# Replacements in a nanobody designed against a Sporosarcina cupin domain-containing protein

Target, a cupin domain-containing protein from Sporosarcina: MIKRVKETSCLENLHQGCGRVHIQKNLTEEDQVEGLALFATVIVEPHASIGYHLHTKDAEAYYILRGEGIFLNHLEERVPVKAGDLCLITKGQSHGLENPHDMEIELIAIVY

Starting nanobody, numbered sequentially along the chain: EVQLVESGGGLVQAGGSLRLSCVASGINVKDYDFAWYRQPPGNERDWVATIGLEGIKYADSVKGRFTVSRDNAKNTLYLQMNSLEPEDTATYYCWDDSRFIWGQGTLVTVSS

Predicted complex (target, then binder):
Amino acid sequence: MIKRVKETSCLENLHQGCGRVHIQKNLTEEDQVEGLALFATVIVEPHASIGYHLHTKDAEAYYILRGEGIFLNHLEERVPVKAGDLCLITKGQSHGLENPHDMEIELIAIVY
Amino acid sequence: EVQLVESGGGLVQAGGSLRLSCVASGINVKDYDFAWYRQPPGNERDWVATIGLEGIKYADSVKGRFTVSRDNAKNTLYLQMNSLEPEDTATYYCWDDSRFIWGQGTLVTVSS
């Protein structure tokens, strides 16, 4: 099966961050794929962020496809990240992502 | 399957009040961050408010008139809308910041 994702949701202040973030869900409930709560393509606009937030029941990974940004890890340390990097937190940890630059960050988000 | 179902929309005169509900299933509202958006006729969805684990944030256009809350026992999010204006006419959507899920929407029409 081949899926071509066409719908994009534009969100503001995601997880109480700032600016706009664009979401394309690559998998939906209709696909009957088990073991993942989310598999999405995420675009963080210039100067936008995914706010620092806690994962109480799951884990999340960001795989950076293009662009550069600042990952806020579970200790609130600010870590530079770029294309090819995997940013991971596990259940009970918090994270966020900031785009301080003039170009987009594109990433894959996986929740499991 | 995670679902969000909005209700409580309807026709109201300017100056009136409505309370919208968003009933969640498949997740507990106490564990995740949520937002309200609205889509005026012929326009894009606009952010209204976020209710997160660590706080609440409102768009300037609704601050002081709208209040968000959650009832964990009923697994329900609320949007209390007071002092309604014709410009508040829109389809109102509940959104899950964690799983990237939209509700189906509930229409609010404010007549002058």

All structures and changes in binding described here are computed predictions, not measurements.

## Round 1: D33->W and G55->L

With D33->W in CDR1 and G55->L in CDR2, the variant severely underperforms the baseline, here the starting design, in silico. Binder D33 originally hydrogen-bonds to target H15, and the G55 backbone to target Q16. The variant has no reliable pose. Added bulk may disrupt these polar contacts, but the replacements cannot be judged separately.

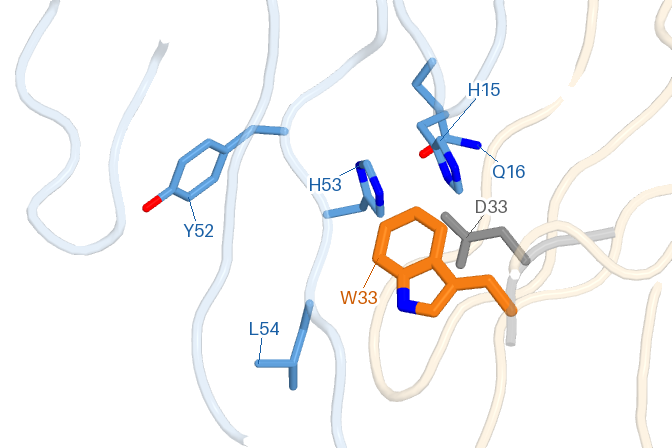
D33->W near target H15 and Q16, with the old side chain gray, the new one orange and target residues blue. Each close-up shows one of several predicted models, with close polar atoms joined by dashes; the text counts only contacts that most of the models share.

## Round 2: Y32->T and F100->M

Y32->T in CDR1 and F100->M in CDR3 underperform by a wide margin in silico. Binder Y32 only grazes target K57 and D58, whereas F100 nestles among target L14, I23, K25, L38 and A40. No dependable complex is predicted. Flexible methionine may fill this largely hydrophobic patch less well than a rigid ring.

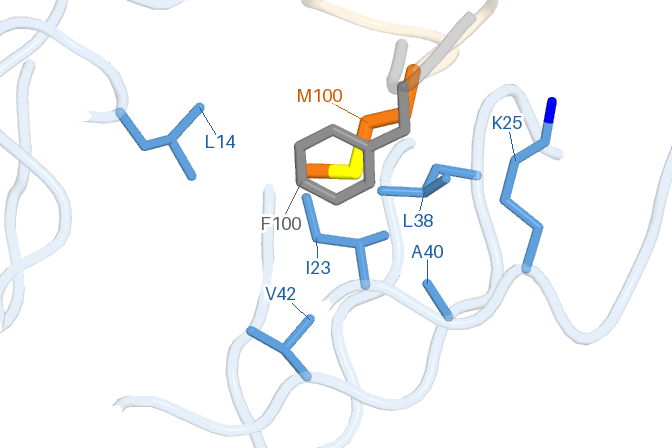
F100->M among target L14, I23, K25 and L38.

## Round 3: T50->Y, I56->L and S98->G

Combining T50->Y and I56->L in CDR2 with S98->G in CDR3 gives a design that greatly underperforms in silico. Binder T50 rests against target Q16, while I56 and S98 make only marginal contact. Tyrosine could crowd Q16 and glycine could loosen CDR3, but the uncertain pose leaves both ideas open.

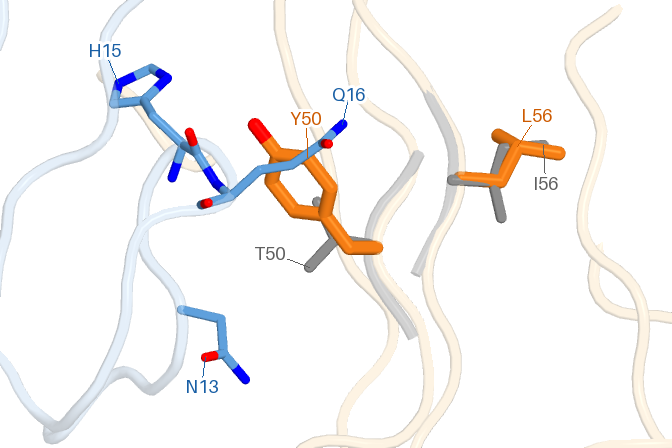
T50->Y and I56->L, overlaid on the earlier design's pose, near target N13, H15 and Q16.

## Round 4: E54->F and I56->T

The CDR2 pair E54->F and I56->T outperforms the baseline in silico. Binder E54 merely brushes target Q16 and Y52, whereas phenylalanine lies against target Y52 and H53, ring-bearing neighbors that suit an aromatic group. Binder position 56 stays peripheral, and binder K57 gains packing with target N13. Phenylalanine is the likelier contributor, though it is not isolated. Both replacements enter the baseline.

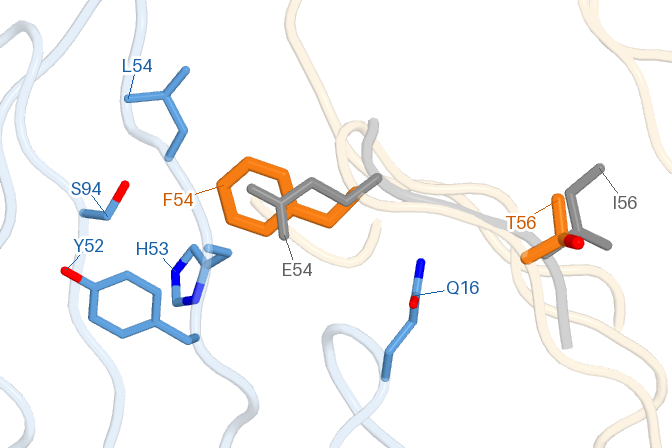
E54->F and I56->T beside target Q16, Y52 and H53.

## Round 5: D31->T, L53->W and F54->L

In silico, D31->T in CDR1 with L53->W and F54->L in CDR2 underperforms heavily. In the baseline, binder D31 contacts target T56 and K57, binder L53 meets target L54, and F54 meets target Y52 and H53. The variant cannot be placed with confidence. Losing a charge, adding bulk or removing the ring could each be responsible.

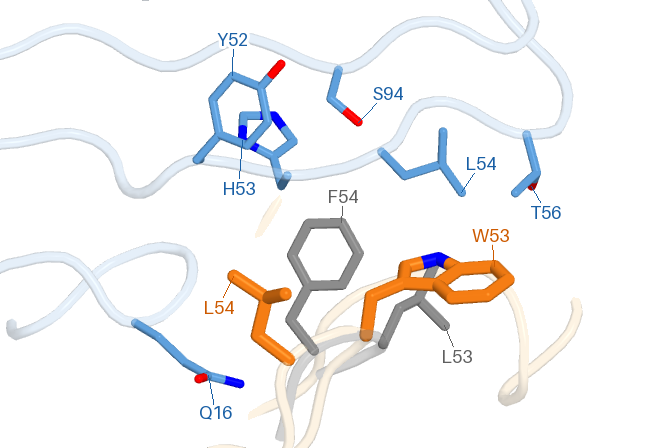
F54->L and L53->W, overlaid on the earlier design's pose, near target Y52, H53 and L54.

## Round 6: F54->E and G55->K

F54->E and G55->K together underperform sharply in silico. Glutamate keeps no consistent target contact, giving up the phenylalanine's packing with target Y52 and H53. Binder K55 retains the backbone hydrogen bond to target Q16. The lost aromatic contact probably matters, although lysine may also strain a loop that previously held flexible glycine.

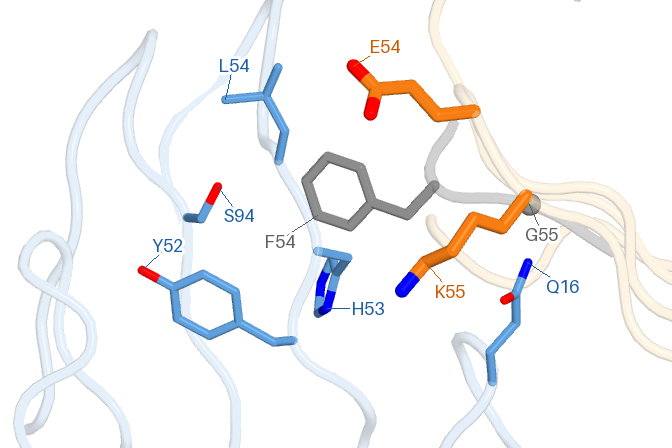
F54->E and G55->K near target Q16, Y52 and H53.

## Round 7: S98->L, F100->Y and I101->L

The CDR3 replacements S98->L, F100->Y and I101->L underperform in silico. Leucine 98 reaches target H55, D58 and V111, tyrosine preserves the phenylalanine's contacts, and position 101 remains marginal. Binder R99 gains a backbone hydrogen bond to target K25, but binder E1 and W102 lose packing with target E29 and S9, respectively. These mixed changes give no clear explanation; placing a hydroxyl in a hydrophobic patch is one possible cost.

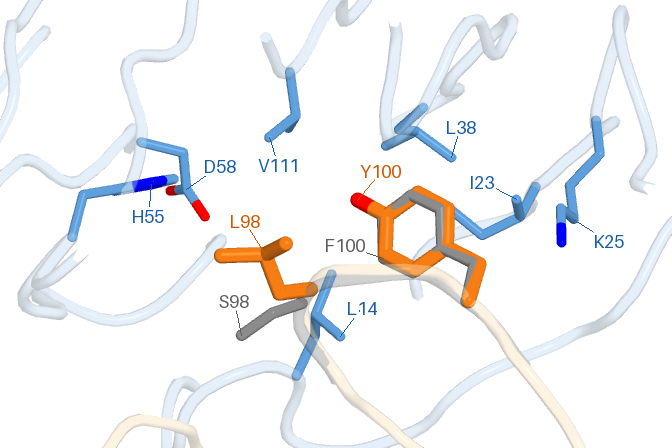
F100->Y and S98->L with target L14, I23, L38, D58 and V111.

## Round 8: G55->K and S98->T

A variant carrying G55->K and S98->T underperforms the baseline in silico. Threonine firms up serine's faint contact with target V111, and binder K55 still bonds to target Q16 through its backbone. However, binder F54 comes away from target Y52 and H53. The adjacent lysine may reshape CDR2 enough to displace the ring.

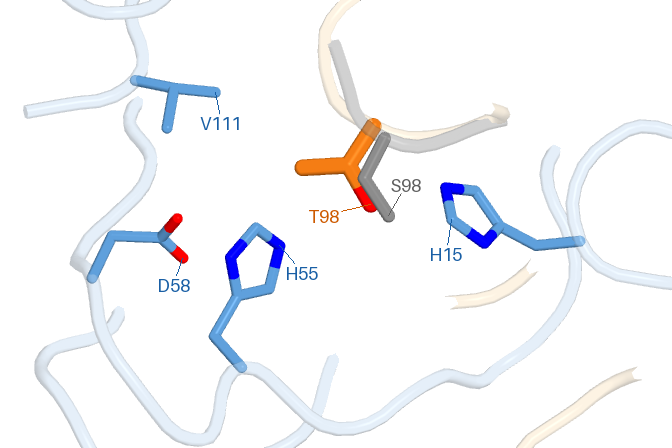
S98->T near target H55, D58 and V111.

## Round 9: T50->L, G52->E and F100->W

T50->L and G52->E in CDR2, together with F100->W, underperform drastically in silico. Binder T50 and G52 both lie by target Q16, and F100 occupies the patch around target L14, I23 and L38. Every side chain grows, so crowding is plausible, but no trustworthy pose is available to locate it.

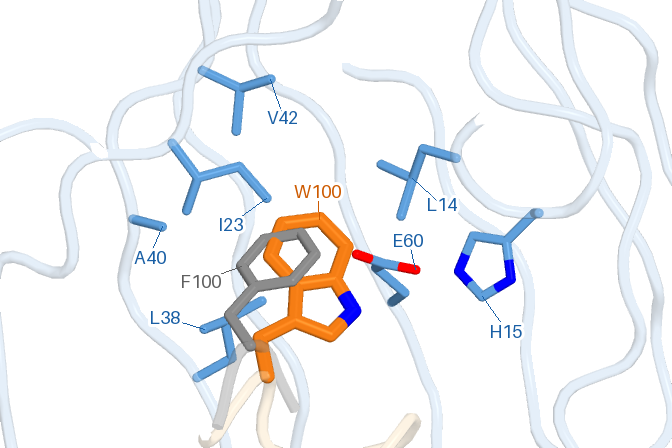
F100->W among target L14, I23, L38 and A40.

## Round 10: G55->E, W95->Y and R99->D

The design with G55->E in CDR2 and W95->Y and R99->D in CDR3 strongly underperforms in silico. Baseline W95 covers target L11, while R99 touches target A37 and forms a salt bridge with target D58. Aspartate would turn that attraction into repulsion. With the pose unresolved and the other replacements present, this remains a hypothesis.

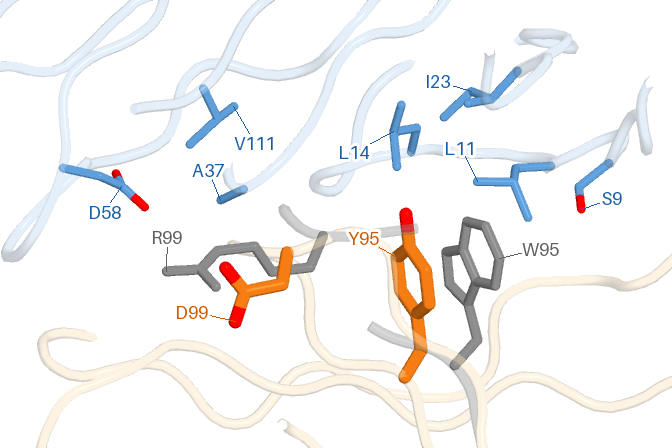
R99->D and W95->Y with target L11, A37 and D58.

## Round 11: W95->L

On its own, W95->L in CDR3 outperforms the baseline in silico and is retained. Leucine contacts target L11, as tryptophan does. Binder Y32 gains packing with target K57, binder K57 with target Q16, and the R99 backbone bonds to target K25. Meanwhile, binder D97 loses some contact with target H15, and F100 with target K25. A smaller aliphatic side chain may let the surrounding loops settle more favorably while still covering L11.

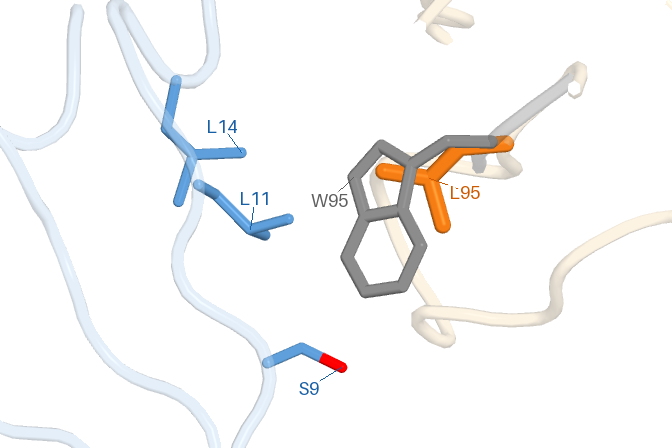
W95->L beside target S9, L11 and L14.

## Round 12: L53->Y, T56->I and S98->T

Together, L53->Y, T56->I and S98->T outperform the baseline in silico, and all are carried forward. Tyrosine keeps the contact with target L54, and the restored binder I56 stays peripheral. Threonine 98 presses against target V111, where its extra methyl group suits a nonpolar partner. Target Q16 now hydrogen-bonds to binder T50 in place of the G55 backbone. No replacement can be credited alone, but this result points to G55->K as the likelier liability in round 8.

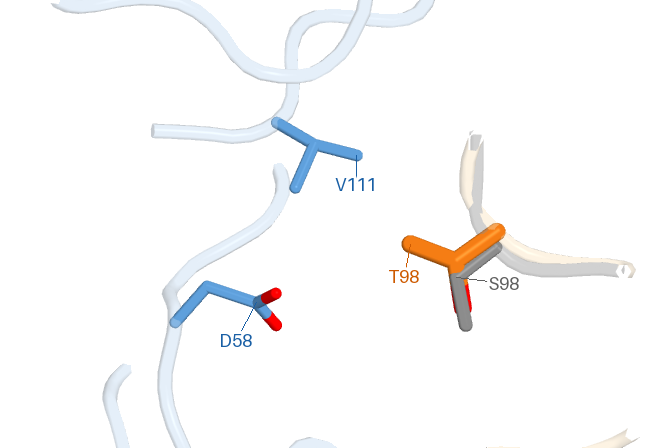
S98->T beside target D58 and V111.

## Round 13: T50->I, G55->Y and F100->I

Introducing T50->I, G55->Y and F100->I makes the design underperform severely in silico. Isoleucine 50 lacks the hydroxyl that bonds to target Q16 and contacts target H15 instead, while binder Y55 leans on Q16. Isoleucine 100 touches target I23 and K25 but abandons L11, L14 and L38. Binder F54 also leaves target Y52 and H53. Weakening both aromatic anchors probably outweighs the new contacts.

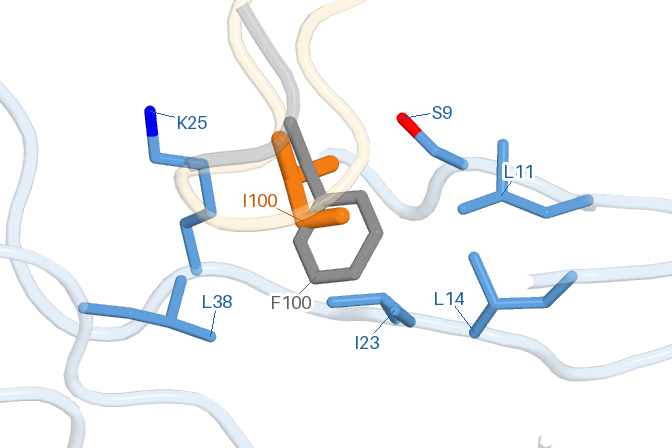
F100->I with target L11, L14, I23, K25 and L38.

## Round 14: Y32->I

Y32->I alone roughly matches the baseline in silico and is not kept. The binder's tyrosine only skims target K57 and D58, and isoleucine makes no lasting contact. This ring therefore seems dispensable, which suggests that F100->M is the more damaging replacement in round 2.

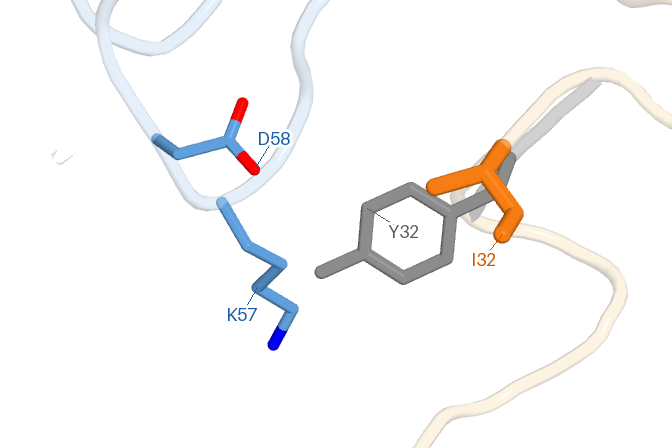
Y32->I near target K57 and D58.

## Round 15: F54->N and R99->K

Paired, F54->N and R99->K underperform in silico. Asparagine hydrogen-bonds to the backbone of target Y52 but forfeits the ring's packing with target Y52, H53 and S94. Lysine preserves arginine's contacts with target K25 and A37. Binder T50 loses its bond to target Q16, while new hydrogen bonds appear elsewhere. These apparently fail to compensate for the lost aromatic surface.

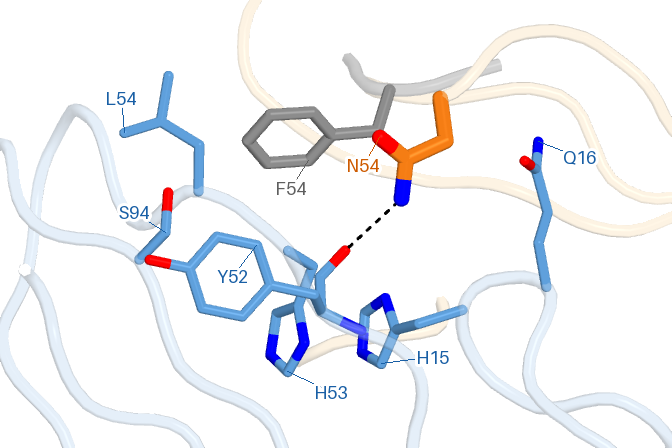
F54->N beside target Y52, H53 and S94.

## Round 16: D31->N, Y32->R and F54->V

The set D31->N, Y32->R and F54->V underperforms the baseline in silico. Binder position 31 shifts from target T56 and K57 to target L54, and R32 scarcely reaches target D58. Valine only brushes target Q16 and Y52, and the binder's T50 hydrogen bond and T98 packing disappear. Valine seems too short to stand in for the ring, though the CDR1 replacements may share the cost.

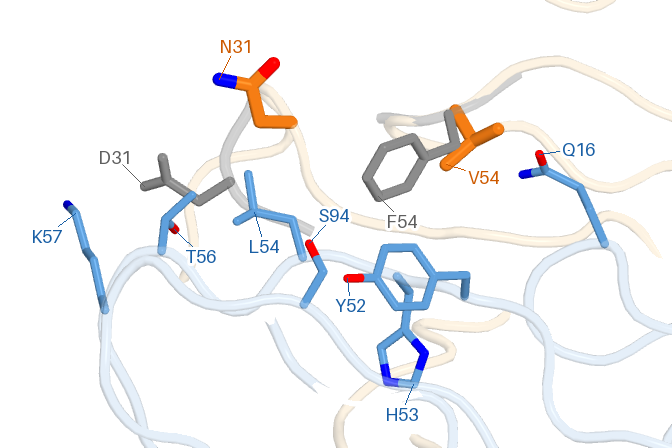
F54->V and D31->N with target Y52, H53, L54, T56 and K57.

## What the predictions favor for this target

The best design comes from round 12. It differs from the start by L53->Y, E54->F, W95->L and S98->T, outperforms it by a large margin in silico, and has a confidently predicted interface.

Final sequence: EVQLVESGGGLVQAGGSLRLSCVASGINVKDYDFAWYRQPPGNERDWVATIGYFGIKYADSVKGRFTVSRDNAKNTLYLQMNSLEPEDTATYYCLDDTRFIWGQGTLVTVSS

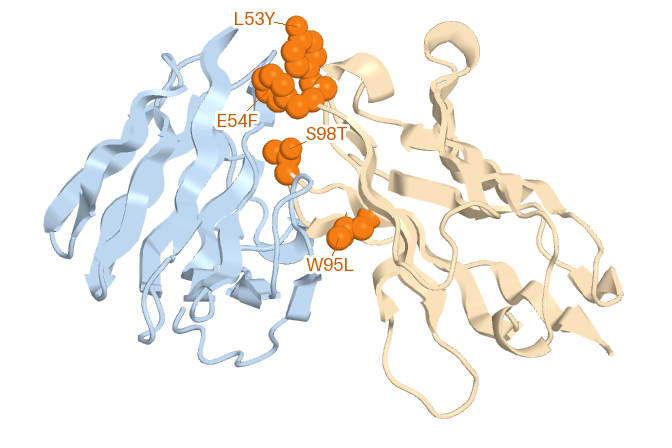
The final complex, with the target pale blue, the binder pale orange and side chains that differ from the start as orange spheres.

The predictions favor two aromatic anchors on the binder: F100 against target L11, L14, I23 and L38, and F54 against target Y52, H53 and S94. At binder position 95, leucine suits target L11 better than tryptophan, the only gain traced to a single replacement. Binder Y53 and T98 fit against target L54 and V111, although they succeed only as part of a combination.

Along the target's N13 to G17 loop, the favored design keeps polar partners: binder D33 for H15, T50 for Q16 and K57 for N13 and G17, with D97 contacting L14 and H15. Binder framework residues Y37, W47 and W102 cover target L11 to N13, while binder position 32 appears tolerant.

The predictions discourage replacing either phenylalanine, enlarging binder T50 or G55, and reversing the charge of binder R99. Each of these changes appears only alongside others, so its individual cost remains an inference.